Contacts and side chains at a minibinder interface with a VRR-NUC domain protein

The target was a VRR-NUC domain-containing protein from Candidatus Scalindua sp., a member of a family of nuclease-like folds. Nothing here was tested at the bench: the structures, and every statement about how well a design binds, are computed predictions.

Target sequence: MKVEKNKLILSEAEIQHQIMEYLALIPKVVPKFWRQNTGAMKIEDRFIKFGETGTSDILGYMNDGKILAIEVKRPGENPTPEQLKFLRGIHKANGIAIIARRIEDVNMRLKMAGYLK
Starting design, a 67-residue minibinder: MSEKLELMIRRLRQLFDVAHLEIASDGEDEFKELGKSEEEVDEFSQDFYEKDQKILKKFIKKIREKQ

Folding the sequences together gives this model.
């Protein structure tokens, strides 16, 4: 992905969307995936928290049942401590934890792990 | 700027991430045994990751300059 004359500057959300579209093209490798939402919503005078802090932006499972977690970042940005903690837990549980700044990061990691040629 | 070089660089970036998560996962257990809090472990892990990324960025820059 290259920015030229500011014609294509991708936000984190746009990168996430592109990765979701990519995953939709490989259902034999990633049978299920979804966007995981976290945050808080104010109802009356209370905060209602949904999702756990640090949970990766995209979750799913691989064709062998391993958990897939993809944390999406813009180029040059790094995960927060909570996001790294979540990814460590996925990795320790023998899941596929990816930090991705572009589609090609996801594709490369899946090749390295033996899910793609 | 060859396509093959860029593929090797992309592979290296992913290897760094995998290695980091592996080392940090092992170290988390050790730090907890030493009485470190979860917050202390998380901050060490983030700091370590950021330093690794800076080193990797410099290394990649040097590789590209030799092309």
């Amino acid at each position: 992905m290259k920015v030229e004359k500011n014609k294509l500057i991708l936000s984190e959300a746009e990168i996430q969307h592109q990765i979701m579209e990519y995953l939709a093209l490989i259902p034999k490798v990633v049978p299920k995936f979804w966007r995981q939402n976290t945050g808080a919503m104010k109802i009356e005078d209370r905060f209602i928290k949904f999702g756990e802090t640090g949970t990766s932006d995209i979750l799913g499972y691989m064709n062998d049942g391993k958990i897939l977690a993809i944390e999406v970042k813009r180029p040059g940005e790094n995960p927060t401590p909570e996001q790294l903690k979540f990814l460590r837990g996925i990795h320790k549980a023998n899941g596929i934890a990816i930090i991705a700044r572009r589609i090609e990061d996801v594709n490369m990691r899946l090749k390295m792990a033996g899910y793609l040629k | 700027m060859s396509e093959k070089l860029e593929l090797m660089i992309r592979r290296l970036r992913q290897l760094f991430d995998v290695a980091h998560l592996e080392i940090a996962s092992d170290g988390e257990d050790e730090f907890k045994e030493l009485g470190k809090s979860e917050e202390e472990v998380d901050e060490f892990s983030q700091d370590f990751y950021e330093k690794d990324q800076k080193i990797l960025k410099k290394f990649i820059k040097k590789i590209r300059e030799k092309q």

The starting design laid two helices against the target. On the first, Arg10, Arg11, Gln14 and Leu15 lay near target residues Glu104, Asp105, Met108, Arg109 and Met112, while Leu21 packed against the target's Leu87, Arg88 and His91. On the second, Glu38 and Asp42 faced the target's Lys85 and Arg88, and Gln46 and Tyr49 sat near Asn78, Pro79, Pro81 and Leu84. Each mutant below was built on the best design so far, and took its place only if predicted to bind better.

The first mutant combined Asp17Gly and Gln46Trp. It was predicted to bind the target far less avidly than the best design so far. Asp17 had packed on the target's Ile99, and Gln46 on Pro81 and Leu84. The model could not place the mutant reliably, so its new contacts are unknown. Glycine has no side chain to reach Ile99, which may have contributed, but the two replacements cannot be separated.

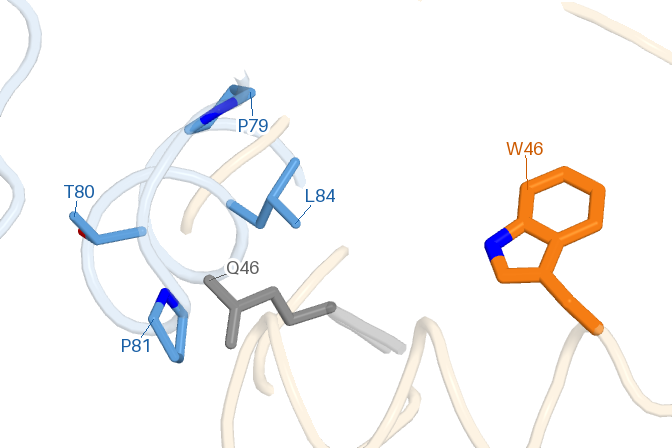
Gln46Trp laid onto the earlier pose, with the old side chain in gray, the new one in orange and the target's Pro79, Thr80, Pro81 and Leu84 in blue. Each close-up shows one of several predicted models, with close polar atoms joined by dashes; some don't hold up in repeat predictions, and the text doesn't count them.

Next came Val41Ser, on the second helix. Predicted annotation: strongly affinity-reducing. Val41 had made only light contact with the target's Arg88, and no dependable pose emerged for the mutant. Serine is smaller and more polar than valine, so the loss may reflect a need for a nonpolar side chain here.

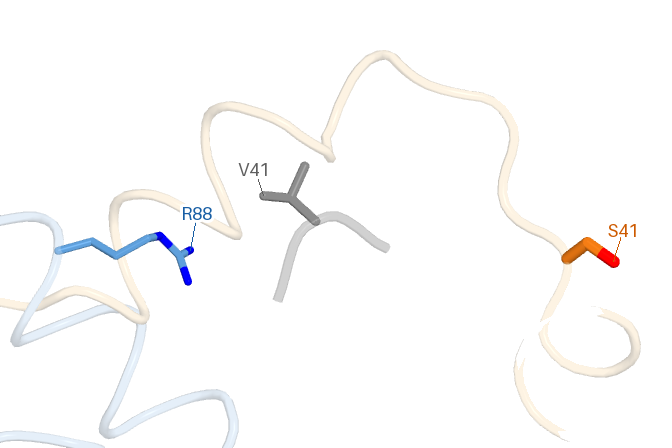
Val41Ser laid onto the earlier pose, beside the target's Arg88.

The same position then received Val41Trp. For this mutant, the strength of binding was predicted to persist at about the same level, and valine was kept. Tryptophan touched the target's Arg88 as lightly as valine had, while the binder's Gln46 gained packing on Thr80. Like valine, tryptophan is largely nonpolar, which may be why it was tolerated.

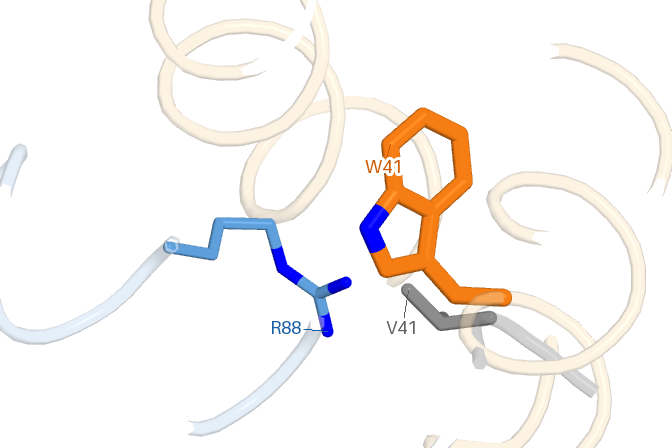
Val41Trp beside the target's Arg88.

Asp29Tyr changed the first helix. This mutant was predicted to bind far less avidly than the best design so far. Asp29 had formed a salt bridge with the target's Lys92. The mutant had no trustworthy pose, but tyrosine carries no negative charge to offer that lysine, a likely reason for the drop.

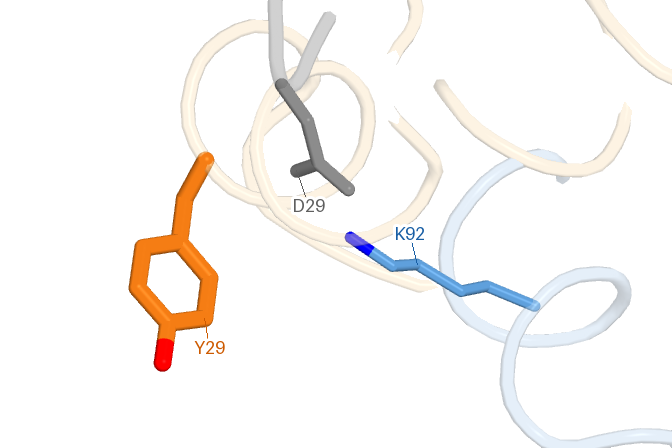
Asp29Tyr laid onto the earlier pose, near the target's Lys92.

Another mutant joined Arg10Gln, Leu15Arg and Gln46Val. Predicted annotation: strongly affinity-reducing. Arg10 had packed on the target's Glu104 and Met108, with the like-charged Arg102 nearby; Leu15 had packed on Met112, and Gln46 on Pro81 and Leu84. Again the pose was too uncertain to read. Glutamine at 10 gives up a positive charge near Glu104, which may have hurt, though any of the three could be responsible.

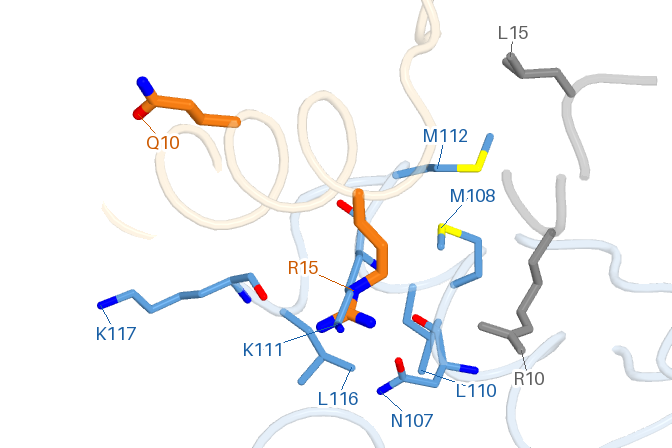
Arg10Gln and Leu15Arg laid onto the earlier pose, near target residues including Met108, Lys111 and Met112.

Leu15Phe was then tried alone. For this mutant, the strength of binding was predicted to shrink. Leu15 had packed on the target's Met112, whereas phenylalanine only grazed it. The bulkier aromatic ring probably suited this spot less well than leucine.

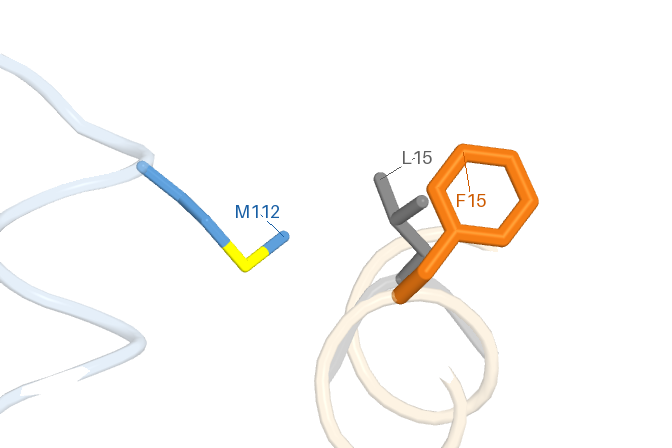
Leu15Phe beside the target's Met112.

Glu22Leu, also on the first helix, followed. It was predicted to bind far less avidly than the best design so far. Glu22 had packed on the target's His91, and the mutant's own placement was unclear. Leucine cannot offer histidine a charged or hydrogen-bonding partner, which may explain the loss.

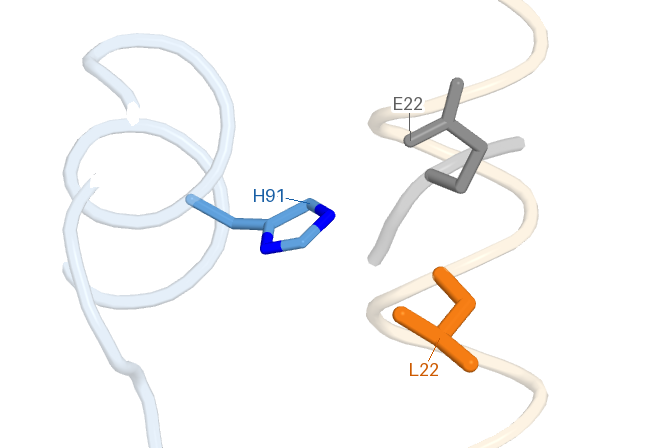
Glu22Leu beside the target's His91.

Leu21Tyr, Ser25Asp and Gln53Asp were made together. Predicted annotation: strongly affinity-reducing. Leu21 had packed on the target's Leu87, Arg88 and His91; Ser25 had lightly touched Arg88, His91 and Lys92, and Gln53 had done the same with Asn78 and Arg101. No reliable pose showed what replaced these contacts. Tyrosine is larger and more polar than leucine, so it may have fitted poorly, but the blame cannot be assigned.

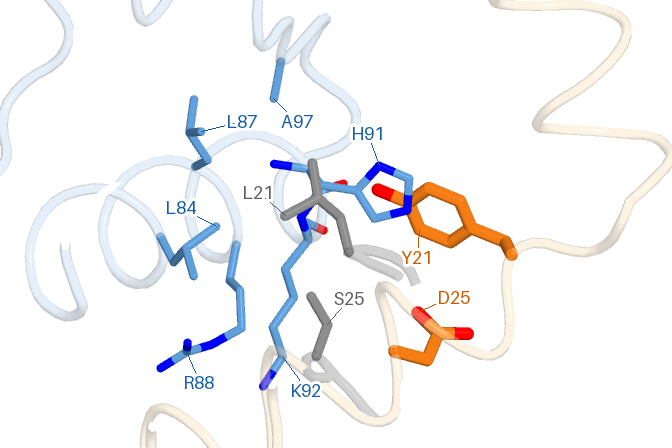
Leu21Tyr and Ser25Asp laid onto the earlier pose, near target residues including Leu87, Arg88, His91 and Lys92.

The next mutant carried Ser25Asn, Val41Ile and Ser45His. For it, the strength of binding was predicted to grow, and it became the best design so far. The side chain of Asn25 hydrogen-bonded to the backbone of the target's Arg88 and packed on Arg88 and Lys92. Ile41 kept valine's light touch on Arg88. His45 lost serine's hydrogen bond to Arg88, and the salt bridge from Asp29 to Lys92 also disappeared. Asparagine's larger polar side chain plausibly helped, although the three replacements were not tested apart.

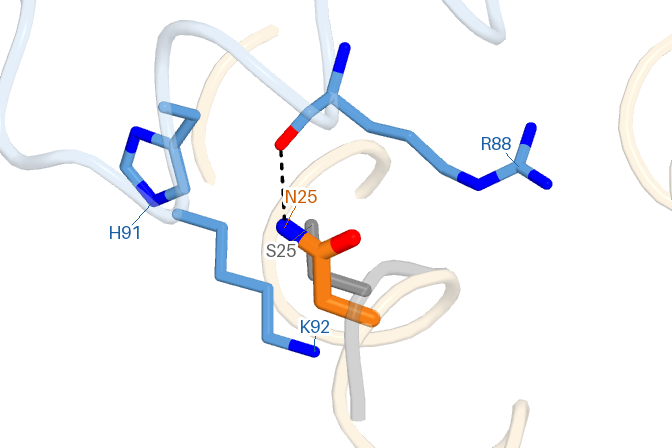
Ser25Asn near the target's Arg88, His91 and Lys92.

Asp17Gln and Leu21Lys came next. This mutant was predicted to bind far less avidly than the best design so far. Asp17 had packed on the target's Ile99, and Leu21 on Leu87, Arg88 and His91. The new pose could not be trusted. Lysine at 21 would put a positive charge near Arg88 in place of a nonpolar side chain, a possible cause, but the pair was tested only together.

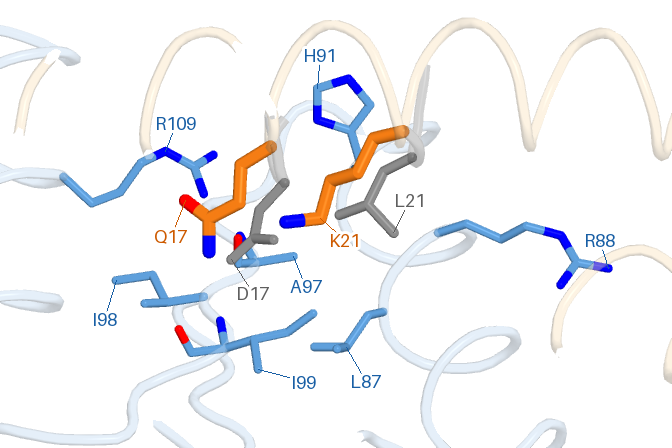
Leu21Lys and Asp17Gln laid onto the earlier pose, near target residues including Leu87, Arg88, His91 and Ile99.

Glu43Ile was a single replacement on the second helix. Predicted annotation: affinity-enhancing. It became the best design so far. Both glutamate and isoleucine only brushed the target's Pro81, while elsewhere His45 now packed on Leu84 and hydrogen-bonded to Arg88. A nonpolar side chain probably sits more comfortably beside proline than a charged one, even though the direct contact hardly changed.

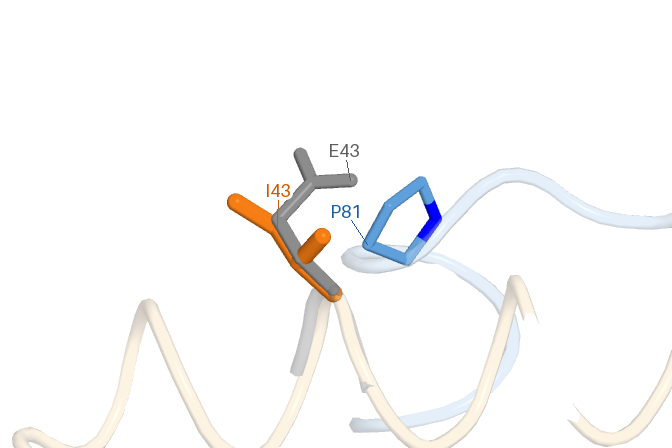
Glu43Ile beside the target's Pro81.

Arg13Met, Ala24Glu and Ile41Arg were then combined. For this mutant, the strength of binding was predicted to shrink. Glu24 packed on the target's Arg88 and Arg10 gained a salt bridge with Asp105, yet Arg41 held no steady contact, Met13 only skimmed Arg101, and Asn25 no longer packed on Arg88. Arginine at 41 may have been unwelcome near the like-charged Arg88, though the other two changes could also have mattered.

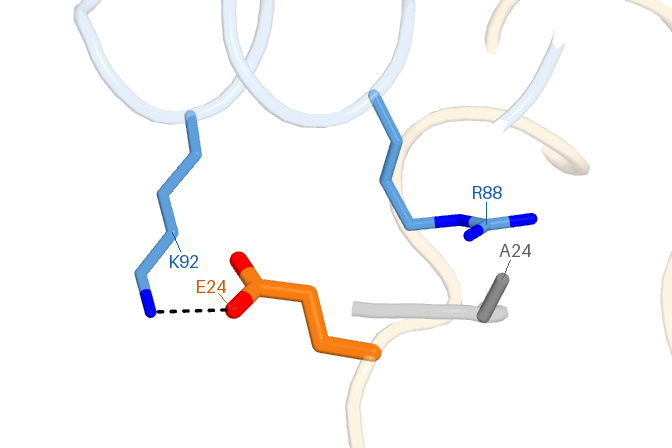
Ala24Glu near the target's Arg88 and Lys92.

Gln14Leu, Tyr49Trp and Gln53Glu made up another mutant. It was predicted to bind far less avidly than the best design so far. Leu14 kept glutamine's packing on the target's Asp105, Met108, Arg109 and Met112, and Glu53 gained a hydrogen bond to Asn78. Trp49, however, kept Asn78 and Leu84 but lost Pro79 and Ile99. Tryptophan's greater bulk may have cost those contacts; whether that drove the result is unresolved.

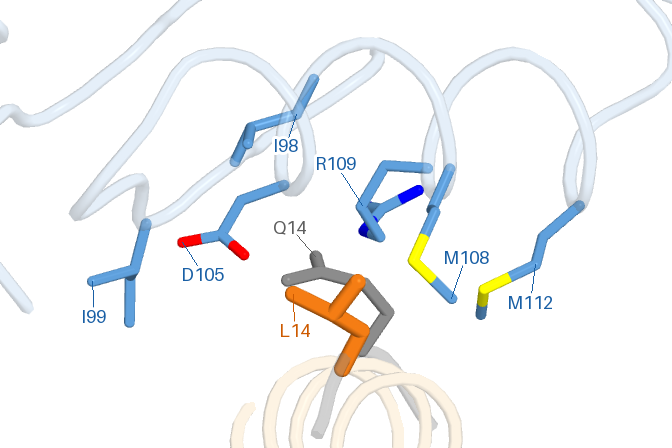
Gln14Leu near target residues including Asp105, Met108, Arg109 and Met112.

Glu22Asn, Tyr49Glu and Gln53Glu followed. Predicted annotation: affinity-reducing. The whole pose shifted. Asn22 hydrogen-bonded to the target's His91, and Glu49 formed a salt bridge with Arg88 but lost tyrosine's packing on Asn78, Pro79 and Ile99. Glu53 still touched Asn78 lightly. Exchanging an aromatic ring for a charged side chain probably weakened the packing, but the shift and the shared changes blur the cause.

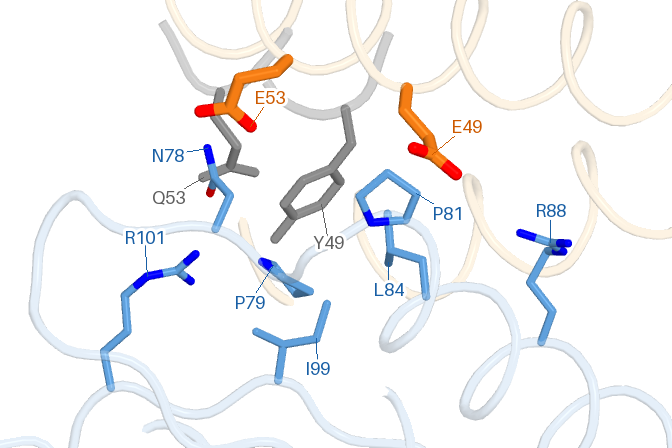
Tyr49Glu and Gln53Glu near target residues including Asn78, Pro79, Leu84 and Arg88.

Leu15Lys was paired with His45Tyr. For this mutant, the strength of binding was predicted to grow, making it the best design so far. Lys15 still packed on the target's Met112, perhaps through the nonpolar part of its long side chain. Tyr45 made light contact with Leu84 and gave up histidine's hydrogen bond to Arg88, while Asn25 and Glu28 gained a hydrogen bond and a salt bridge to that arginine. Ile43 now packed on Pro81. The pair's separate effects are unknown.

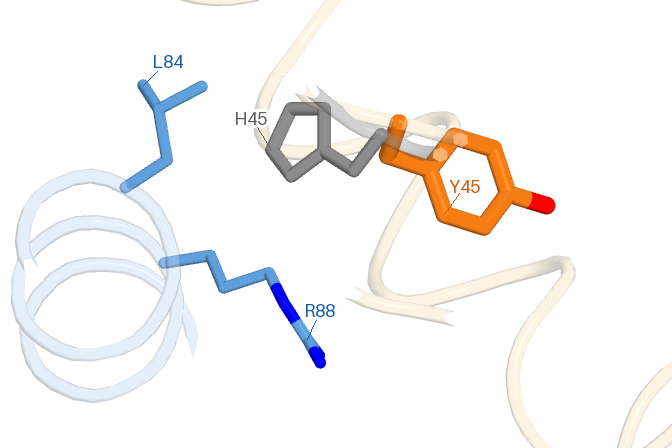
His45Tyr near the target's Leu84 and Arg88.

Arg11Glu was combined with Tyr45His. This mutant was predicted to bind less avidly than the best design so far. Glu11 still packed on the target's Met108 and Met112, and His45 lightly touched Leu84 and Arg88. Elsewhere, Glu22 lost its packing on His91 and Asn25 its hydrogen bond to Arg88. The contacts at the two changed positions do not themselves explain the fall.

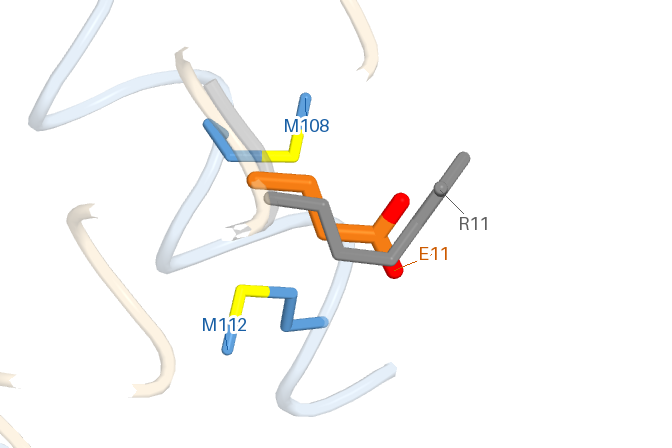
Arg11Glu beside the target's Met108 and Met112.

Finally, Asp17Leu, Asp42Glu and Gln46Asp were made together. Predicted annotation: strongly affinity-reducing. Asp17 had packed on the target's Ile99; Asp42 had formed salt bridges with Lys85 and Arg88; the side chain of Gln46 had hydrogen-bonded to the backbone of Pro79 while packing on Thr80, Pro81 and Leu84. The mutant gave no dependable pose. Aspartate at 46 is shorter and charged, so it may not replace glutamine there, but the three changes cannot be told apart.

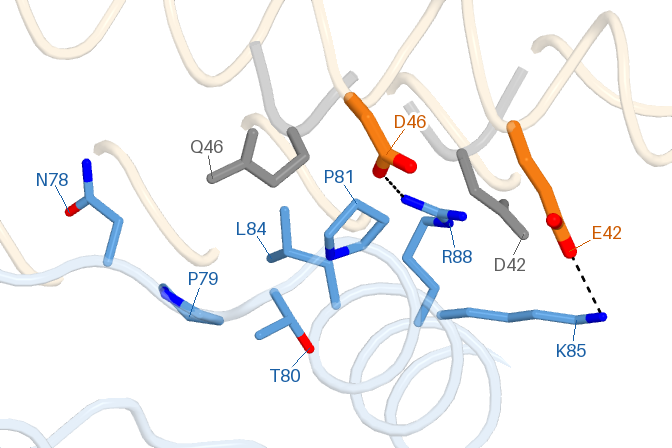
Gln46Asp and Asp42Glu laid onto the earlier pose, near target residues including Pro79, Pro81, Lys85 and Arg88.

The overall best was therefore the Leu15Lys and His45Tyr mutant, which also carried Asn25, Ile41 and Ile43. It was predicted to bind far better than the starting design, with a confidently modelled interface.

Final design: MSEKLELMIRRLRQKFDVAHLEIANDGEDEFKELGKSEEEIDIFYQDFYEKDQKILKKFIKKIREKQ

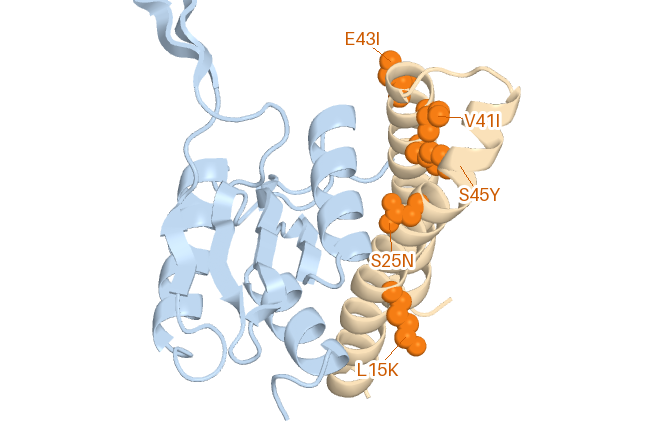
The whole final complex, with the target in pale blue, the binder in pale orange and the side chains that differ from the start as orange spheres.

For this target, the predictions favor a binder whose acidic side chains answer the basic patch of Lys85 and Arg88: Glu28, Glu38 and Asp42 all do so in the final design. They favor glutamate at 22 beside His91, since leucine alone was much worse and asparagine fell within a group. Tyrosine at 29 is best avoided, although Asp29's salt bridge to Lys92 did not survive into the final design.

Between these charges, nonpolar and aromatic side chains matter. The predictions favor leucine at 21, tyrosine at 49 for Asn78, Pro79, Leu84 and Ile99, and isoleucine at 43 beside Pro81, the last supported by a single replacement. At 41, a nonpolar side chain looks safest: serine alone was much worse, tryptophan was neutral, isoleucine belonged to an improved group and arginine to a worse one.

Elsewhere the advice is more tentative. Gln46 and Asp17 are best kept, since every group that changed them fell sharply, though neither was tested alone. Asparagine at 25, lysine at 15 and tyrosine at 45 came in with improved groups, so their own shares are unknown; at 15, phenylalanine alone was worse. Arg10, Arg11 and Gln14 are also reasonable to keep near Glu104, Asp105, Met108 and Met112, because no group that altered them improved the prediction.